The target is a NIF system FeS cluster assembly NifU C-terminal domain-containing protein from a Dehalococcoidia bacterium.

Target sequence: MTTNTDPGIDNILRNVQVVAASEGGSIEFIEAAGSKLVIEYTPGVNEECPECVPTHDLIKMMMKTSVSVHAPYITEIEVR

Starting nanobody, numbered sequentially along the chain: QVQLVESGGGLVQAGGSLRLSCAASGRTRSLILVGWFRQAPGKEREFVAAILWFNGITYYADSVKGRFTISRDNAKNTVYLQMNSLKPEDTAVYYCAASHRFKSVNDEDYYSYWGQGTQVTVSS

In silico complex, binder last:
Amino acid sequence: MTTNTDPGIDNILRNVQVVAASEGGSIEFIEAAGSKLVIEYTPGVNEECPECVPTHDLIKMMMKTSVSVHAPYITEIEVR
Amino acid sequence: QVQLVESGGGLVQAGGSLRLSCAASGRTRSLILVGWFRQAPGKEREFVAAILWFNGITYYADSVKGRFTISRDNAKNTVYLQMNSLKPEDTAVYYCAASHRFKSVNDEDYYSYWGQGTQVTVSS
Repeated sequence: MTTNTDPGIDNILRNVQVVAASEGGSIEFIEAAGSKLVIEYTPGVNEECPECVPTHDLIKMMMKTSVSVHAPYITEIEVR
Repeated sequence: QVQLVESGGGLVQAGGSLRLSCAASGRTRSLILVGWFRQAPGKEREFVAAILWFNGITYYADSVKGRFTISRDNAKNTVYLQMNSLKPEDTAVYYCAASHRFKSVNDEDYYSYWGQGTQVTVSS
């Protein structure tokens, strides 16, 4: 089980996880190495509102907007 | 799947202030973007301000920067537009809009949900 000790990254993951989980998805921290953050996103399903389910690109964008405030040393984000 | 209801519009003299509210209901926890647009008589609808729901980052049209402030109250699922130093050119119907997507804050085509609008009239 990989854990993260950066409070800024923890805040980003918490905020993104709320959105991901609201449509049945999940976020898993994989690693933070130097300026690179890697997470895994498993999307949920919503047949009545497919656009409500975040895409991998949306998750990456949300993290990009958040790192500029909470972890500005992160310059590369990979959403698996 | 999201309903938006605006309130707080009215008549105000130039230099005055007004606060608009946009109450959201429905699938609000997965909203990404909430914003305000306005349409003056005889003009196209234009972007005013937007806020990212999940992290609170804000965006403003150049014409309102420094005068308008967008904010949110997560407990009430409500977004506010505080309008200060109002000018007659701010006269318009103001619309609240929202989206589960984030592609462009200033393009109304990317907003999926819209309120009915609230009239703001600024007298000279």

All structures and binding effects here are computed predictions, and none has been measured.

Trial 1 mutates the nanobody's asparagine 55 to aspartate and histidine 100 to arginine, and predicted binding is weaker. In the starting design, our reference, Asn55 in CDR2 hydrogen-bonds to the target's Thr65 and Ser66, while His100 in CDR3 rests against target Cys52. Both mutations introduce charge beside neutral partners, but the variant cannot be placed reliably, and either could be responsible.

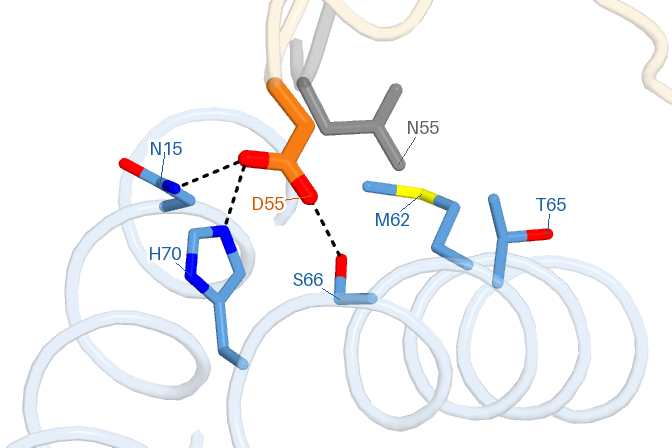
Asparagine 55 to aspartate near target Thr65 and Ser66, with the old side chain gray, the new one orange and target residues blue. Dashes in these pictures mark polar contacts in a single prediction; a bond that most other predictions lack is treated as absent in the text.

Trial 2 changes asparagine 55 to leucine alone, which the calculation disfavors. Leucine is similar in size, but its side chain cannot hydrogen-bond to the target's Thr65 and Ser66. That probably matters, although the variant's binding position is uncertain.

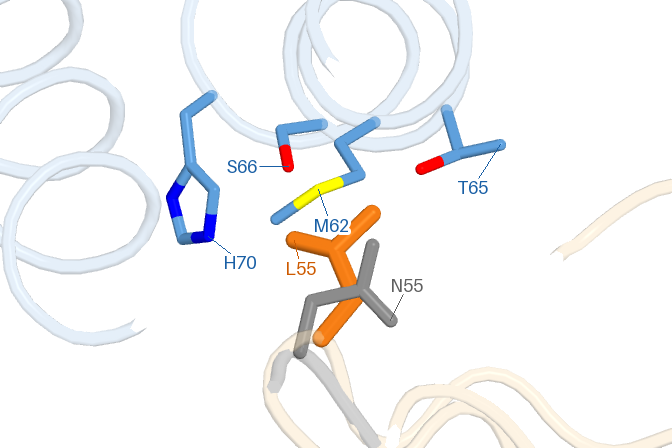
Asparagine 55 to leucine, laid onto the reference pose near target Thr65 and Ser66.

In trial 3, arginine 27 to threonine is expected to hurt. This CDR1 arginine forms a salt bridge with the target's Glu23. No dependable pose emerges, but a short, neutral threonine could not replace that charge pairing.

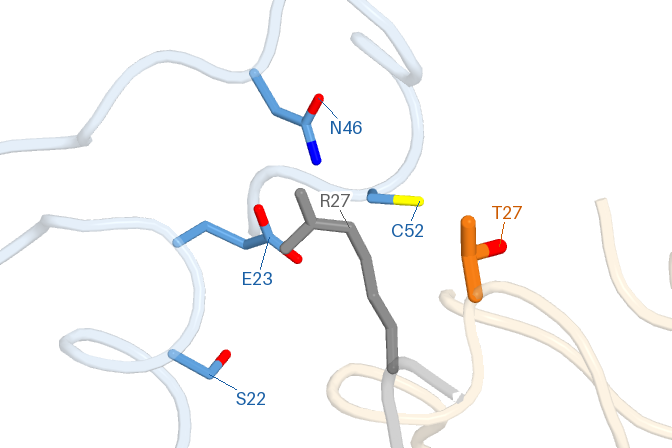
Arginine 27 to threonine near target Ser22 and Glu23.

Trial 4 combines isoleucine 32 to threonine with arginine 101 to leucine, and predicted affinity is lower. Ile32 in CDR1 sits against the target's hydrophobic Val19, Leu58 and Met62, whereas Arg101 in CDR3 only grazes target Glu51. A smaller, polar threonine plausibly suits that patch poorly, but the pose is unresolved and the mutations cannot be separated.

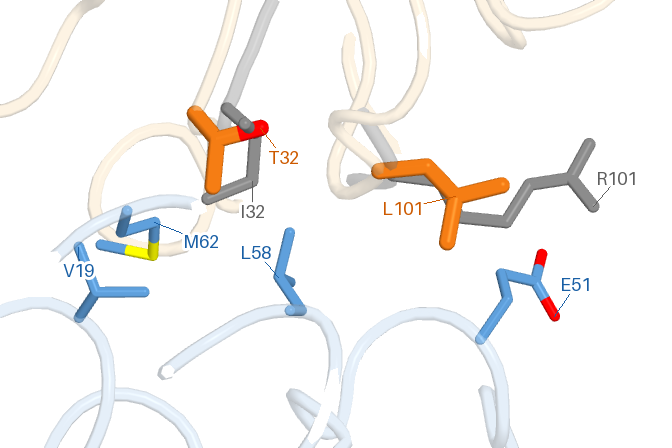
Isoleucine 32 to threonine and arginine 101 to leucine, with target Val19, Glu51, Leu58 and Met62.

Trial 5 changes histidine 100 to tyrosine and lysine 103 to leucine, and predicted binding is stronger. Tyr100 keeps histidine's contact with target Cys52 and also reaches Glu51, perhaps through its larger ring. The nanobody's Tyr113 gains a hydrogen bond to Glu51, while its Phe102 leaves target Met61. Position 103 has no persistent contact before or after, making tyrosine the likelier contributor, though it is not tested alone. Both mutations enter the reference.

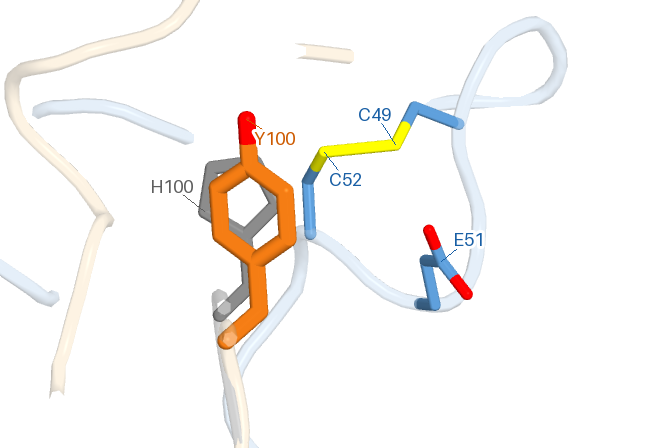
Histidine 100 to tyrosine beside target Cys49, Glu51 and Cys52.

With tyrosine 100 to leucine and tyrosine 113 to tryptophan, trial 6 is strongly disfavored by the calculation. Both CDR3 tyrosines lie against the target's Glu51. Leucine gives up the aromatic ring, and tryptophan lacks the hydroxyl that probably bonds to the glutamate. Either could matter, and the complex is too uncertain to decide.

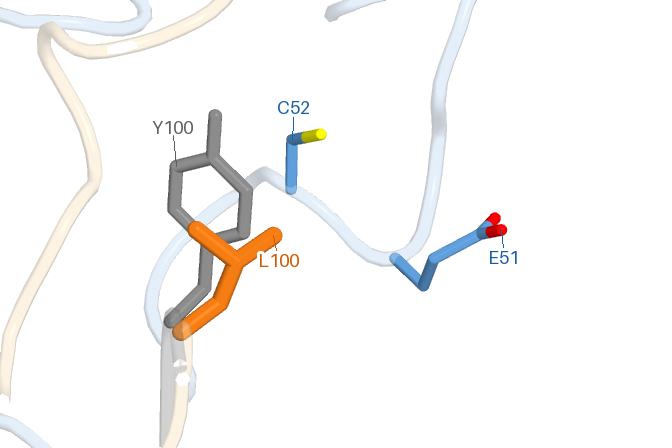
Tyrosine 100 to leucine near target Glu51 and Cys52.

Trial 7 pairs leucine 52 to phenylalanine with isoleucine 57 to leucine, and the predicted effect is negative. Both original CDR2 residues touch target Thr65, and Ile57 also meets Val69. The replacements remain hydrophobic, so shape may be the issue, but there is no trustworthy pose to confirm it.

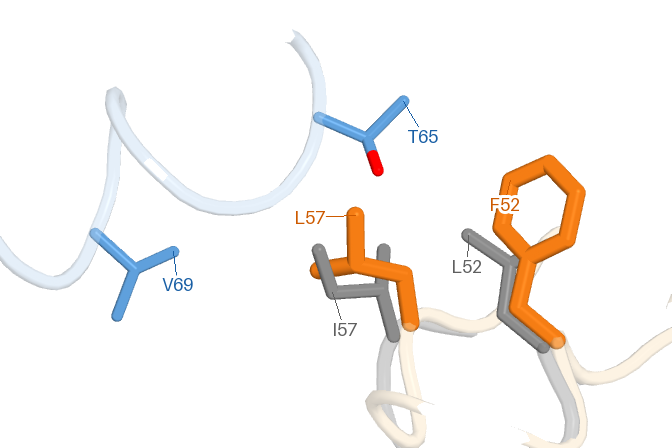
Leucine 52 to phenylalanine and isoleucine 57 to leucine near target Thr65 and Val69.

For asparagine 55 to threonine, in trial 8, predicted affinity is much lower, and the docking is unsettled. Threonine can hydrogen-bond, but it is shorter and branches near the backbone. Taken with the aspartate and leucine variants, this suggests that the target's Thr65 and Ser66 suit the particular reach and bonding pattern of asparagine's amide.

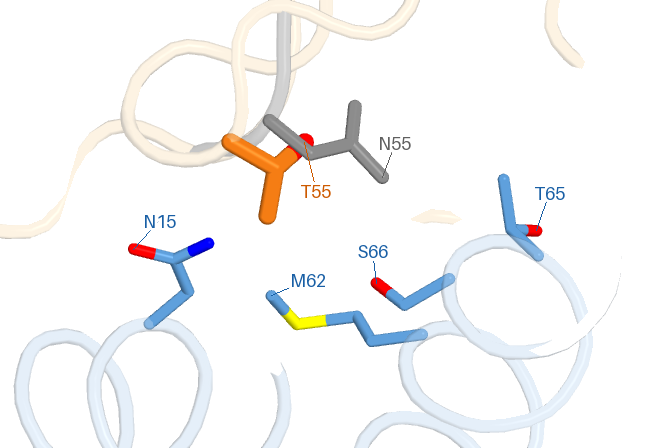
Asparagine 55 to threonine near target Asn15, Met62, Thr65 and Ser66.

Trial 9 makes the mutations arginine 29 to valine and leucine 52 to histidine, which together are expected to hurt considerably. Arg29 in CDR1 leans on target Ser22, and Leu52 on Thr65. Valine shortens one side chain and histidine makes the other polar. With no reliable placement, neither can be singled out.

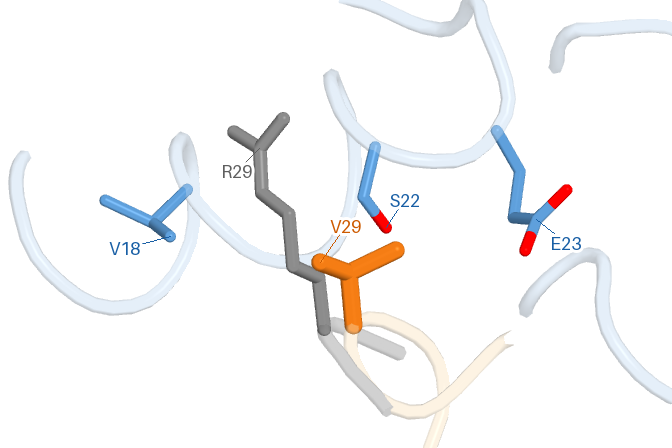
Arginine 29 to valine, laid onto the reference pose near target Val18, Ser22 and Glu23.

Trial 10 changes tyrosine 100 to arginine, and predicted binding weakens. A positive charge near the target's Glu51 might look attractive, yet the variant finds no convincing pose. A ring lying against Glu51 and Cys52 seems to serve better than a flexible, charged chain.

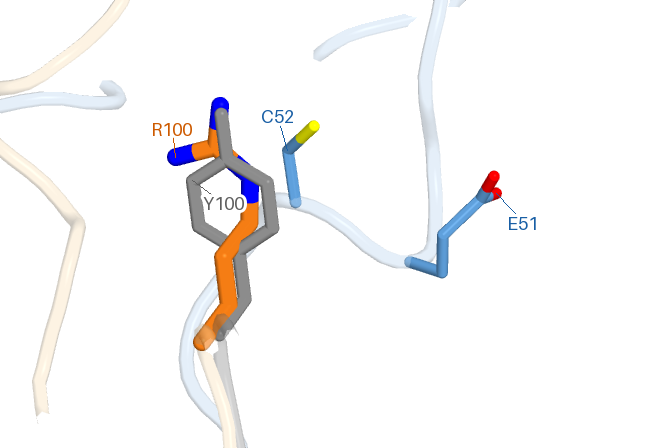
Tyrosine 100 to arginine near target Glu51 and Cys52.

In trial 11, phenylalanine 102 to leucine and tyrosine 110 to glutamate are favored by the calculation. Phe102 was touching target Thr65, whereas Leu102 settles against Met61 and Met62, whose flexible, nonpolar side chains should accommodate it well. The nanobody's Ile32 also regains contact with target Val19. Position 110, also in CDR3, makes no lasting contact in either form, but its contribution cannot be excluded. The reference takes both mutations.

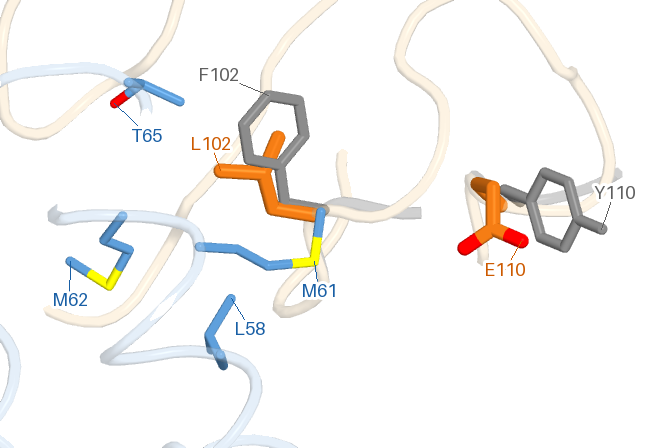
Phenylalanine 102 to leucine and tyrosine 110 to glutamate, with target Leu58, Met61, Met62 and Thr65.

Trial 12, tyrosine 59 to histidine, lowers predicted affinity. Tyr59 in CDR2 only brushes target Thr65, and histidine has no stable contact. Elsewhere, the nanobody's Arg27, Ile57 and Tyr100 lose touch with the target's Cys49, Thr65 and Glu51, respectively. This peripheral tyrosine may therefore help position the wider interface.

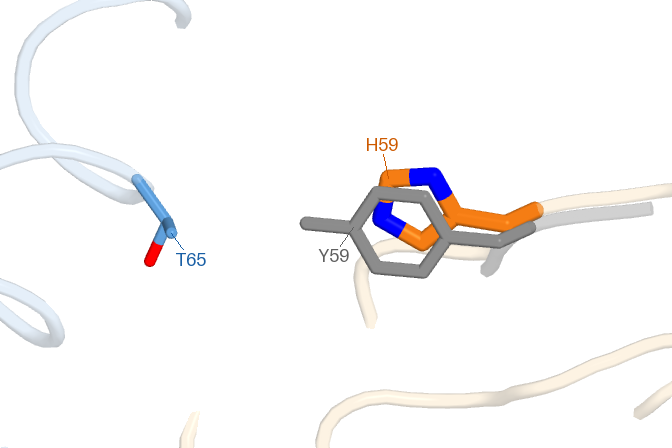
Tyrosine 59 to histidine near target Thr65.

Trial 13 introduces serine 30 to histidine and isoleucine 57 to histidine, and the predicted effect is strongly negative. Ser30 in CDR1 hydrogen-bonds to target Glu23, and Ile57 rests on Thr65. A ring could crowd the serine's site or disturb the isoleucine's nonpolar fit, but the resulting pose is too doubtful to tell.

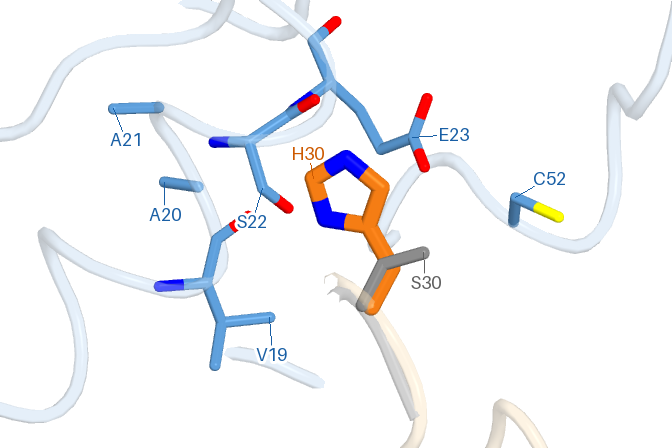
Serine 30 to histidine, laid onto the reference pose near target Val19, Ser22 and Glu23.

Trial 14 combines isoleucine 57 to methionine with tyrosine 113 to phenylalanine, and predicted binding is far weaker. Met57 keeps the contact with target Thr65 and reaches Val69. Phe113, however, loses both the hydrogen bond and the packing with target Glu51, and the nanobody's Ser30 no longer packs against target Glu23. The missing hydroxyl is the natural suspect, though methionine may share the cost.

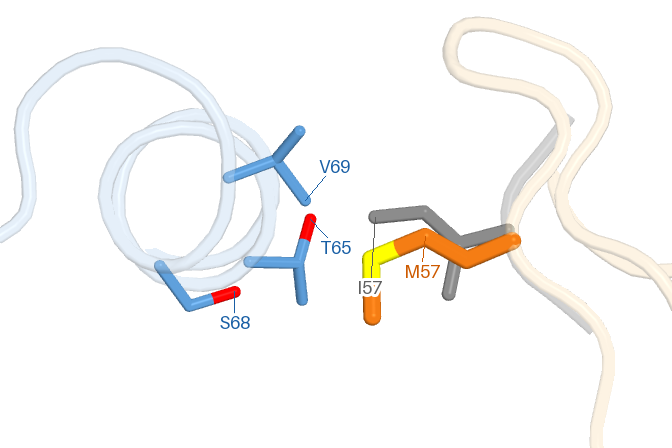
Isoleucine 57 to methionine near target Thr65, Ser68 and Val69.

Phenylalanine 54 to valine, in trial 15, is expected to hurt badly. The CDR2 ring lies against the target's Met62, and aromatic rings pair well with methionine sulfur. The variant's placement is unclear, but valine is probably too small to cover this surface.

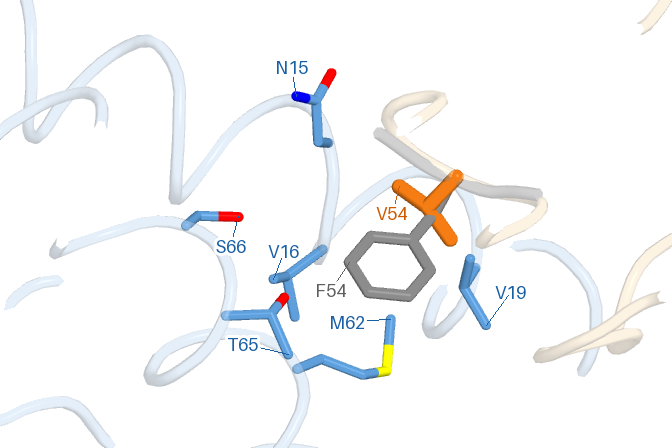
Phenylalanine 54 to valine, laid onto the reference pose near target Asn15, Val19 and Met62.

Trial 16 changes serine 30 to glycine and tyrosine 100 to asparagine, and predicted affinity falls sharply. Gly30 loses the hydrogen bond to target Glu23 and just skims Ser22. Asn100 gives up target Glu51 and Cys52 for a marginal contact with Leu58. The nanobody's Gln1 and Arg27 also leave target Cys49, and Arg27 leaves Cys52. Shrinking both residues appears to loosen this whole region.

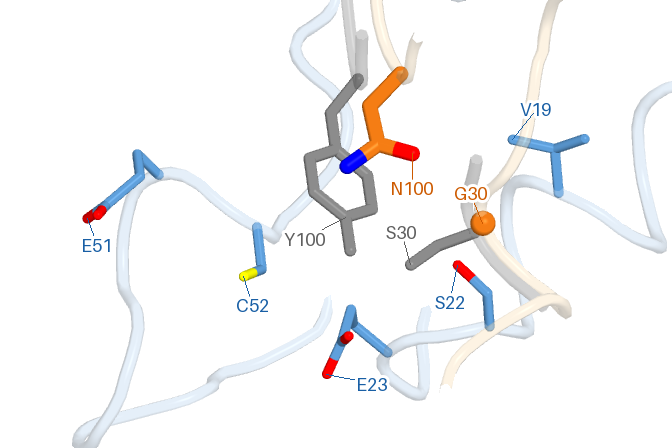
Serine 30 to glycine and tyrosine 100 to asparagine, with target Ser22, Glu23, Glu51 and Cys52.

Trial 17 mutates tryptophan 53 to leucine, and predicted binding is much stronger. Neither side chain at this CDR2 position touches the target consistently, so the contacts do not explain the gain. One possibility is that leucine lets the loop present Phe54 and Asn55 better. The mutation joins the reference.

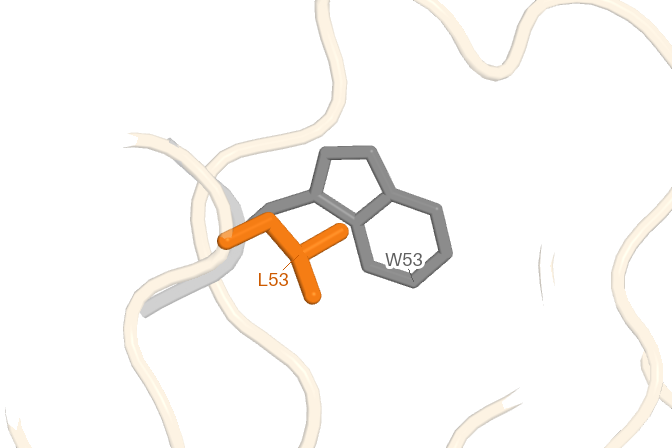
Tryptophan 53 to leucine, with no target residue close enough to be drawn.

This is the best design overall, with a confidently modelled interface and much higher predicted affinity than the start. It carries tryptophan 53 to leucine, histidine 100 to tyrosine, phenylalanine 102 to leucine, lysine 103 to leucine and tyrosine 110 to glutamate.

Final sequence: QVQLVESGGGLVQAGGSLRLSCAASGRTRSLILVGWFRQAPGKEREFVAAILLFNGITYYADSVKGRFTISRDNAKNTVYLQMNSLKPEDTAVYYCAASYRLLSVNDEDEYSYWGQGTQVTVSS

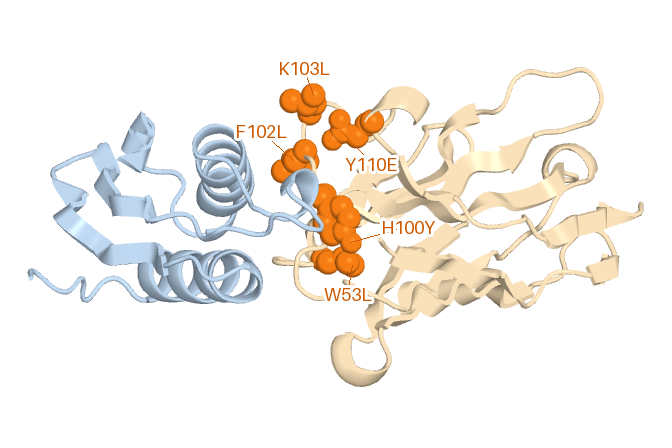
The final complex, with the target pale blue, the nanobody pale orange and the mutated side chains as orange spheres.

The predictions favor a binder that covers the target's hydrophobic helical surface and anchors itself with polar contacts around it. On the nanobody, Ile32, Phe54 and Leu102 supply nonpolar bulk against target Val19, Leu58, Met61 and Met62, and Phe54 adds a backbone hydrogen bond to target Asn15. Binder Leu52 and Ile57 provide aliphatic cover around target Thr65 and Val69, beside the Asn55 amide that bonds to Thr65 and Ser66.

The target's Glu23 is best met by a long, positive side chain at binder position 27 and a small hydroxyl at 30. Around target Glu51 and Cys52, the calculations favor an aromatic ring at 100 and a hydrogen-bonding tyrosine at 113. Away from the main contacts, they prefer leucine to tryptophan at 53 and tyrosine to histidine at 59.

The clearest mutations to avoid are those that replace Asn55, remove the charge at 27, shrink Phe54 or put arginine at 100. Polar replacements at 32, 52 and 57 and loss of the hydroxyls at 30 and 113 also look unfavorable, though those predictions come only from paired mutations.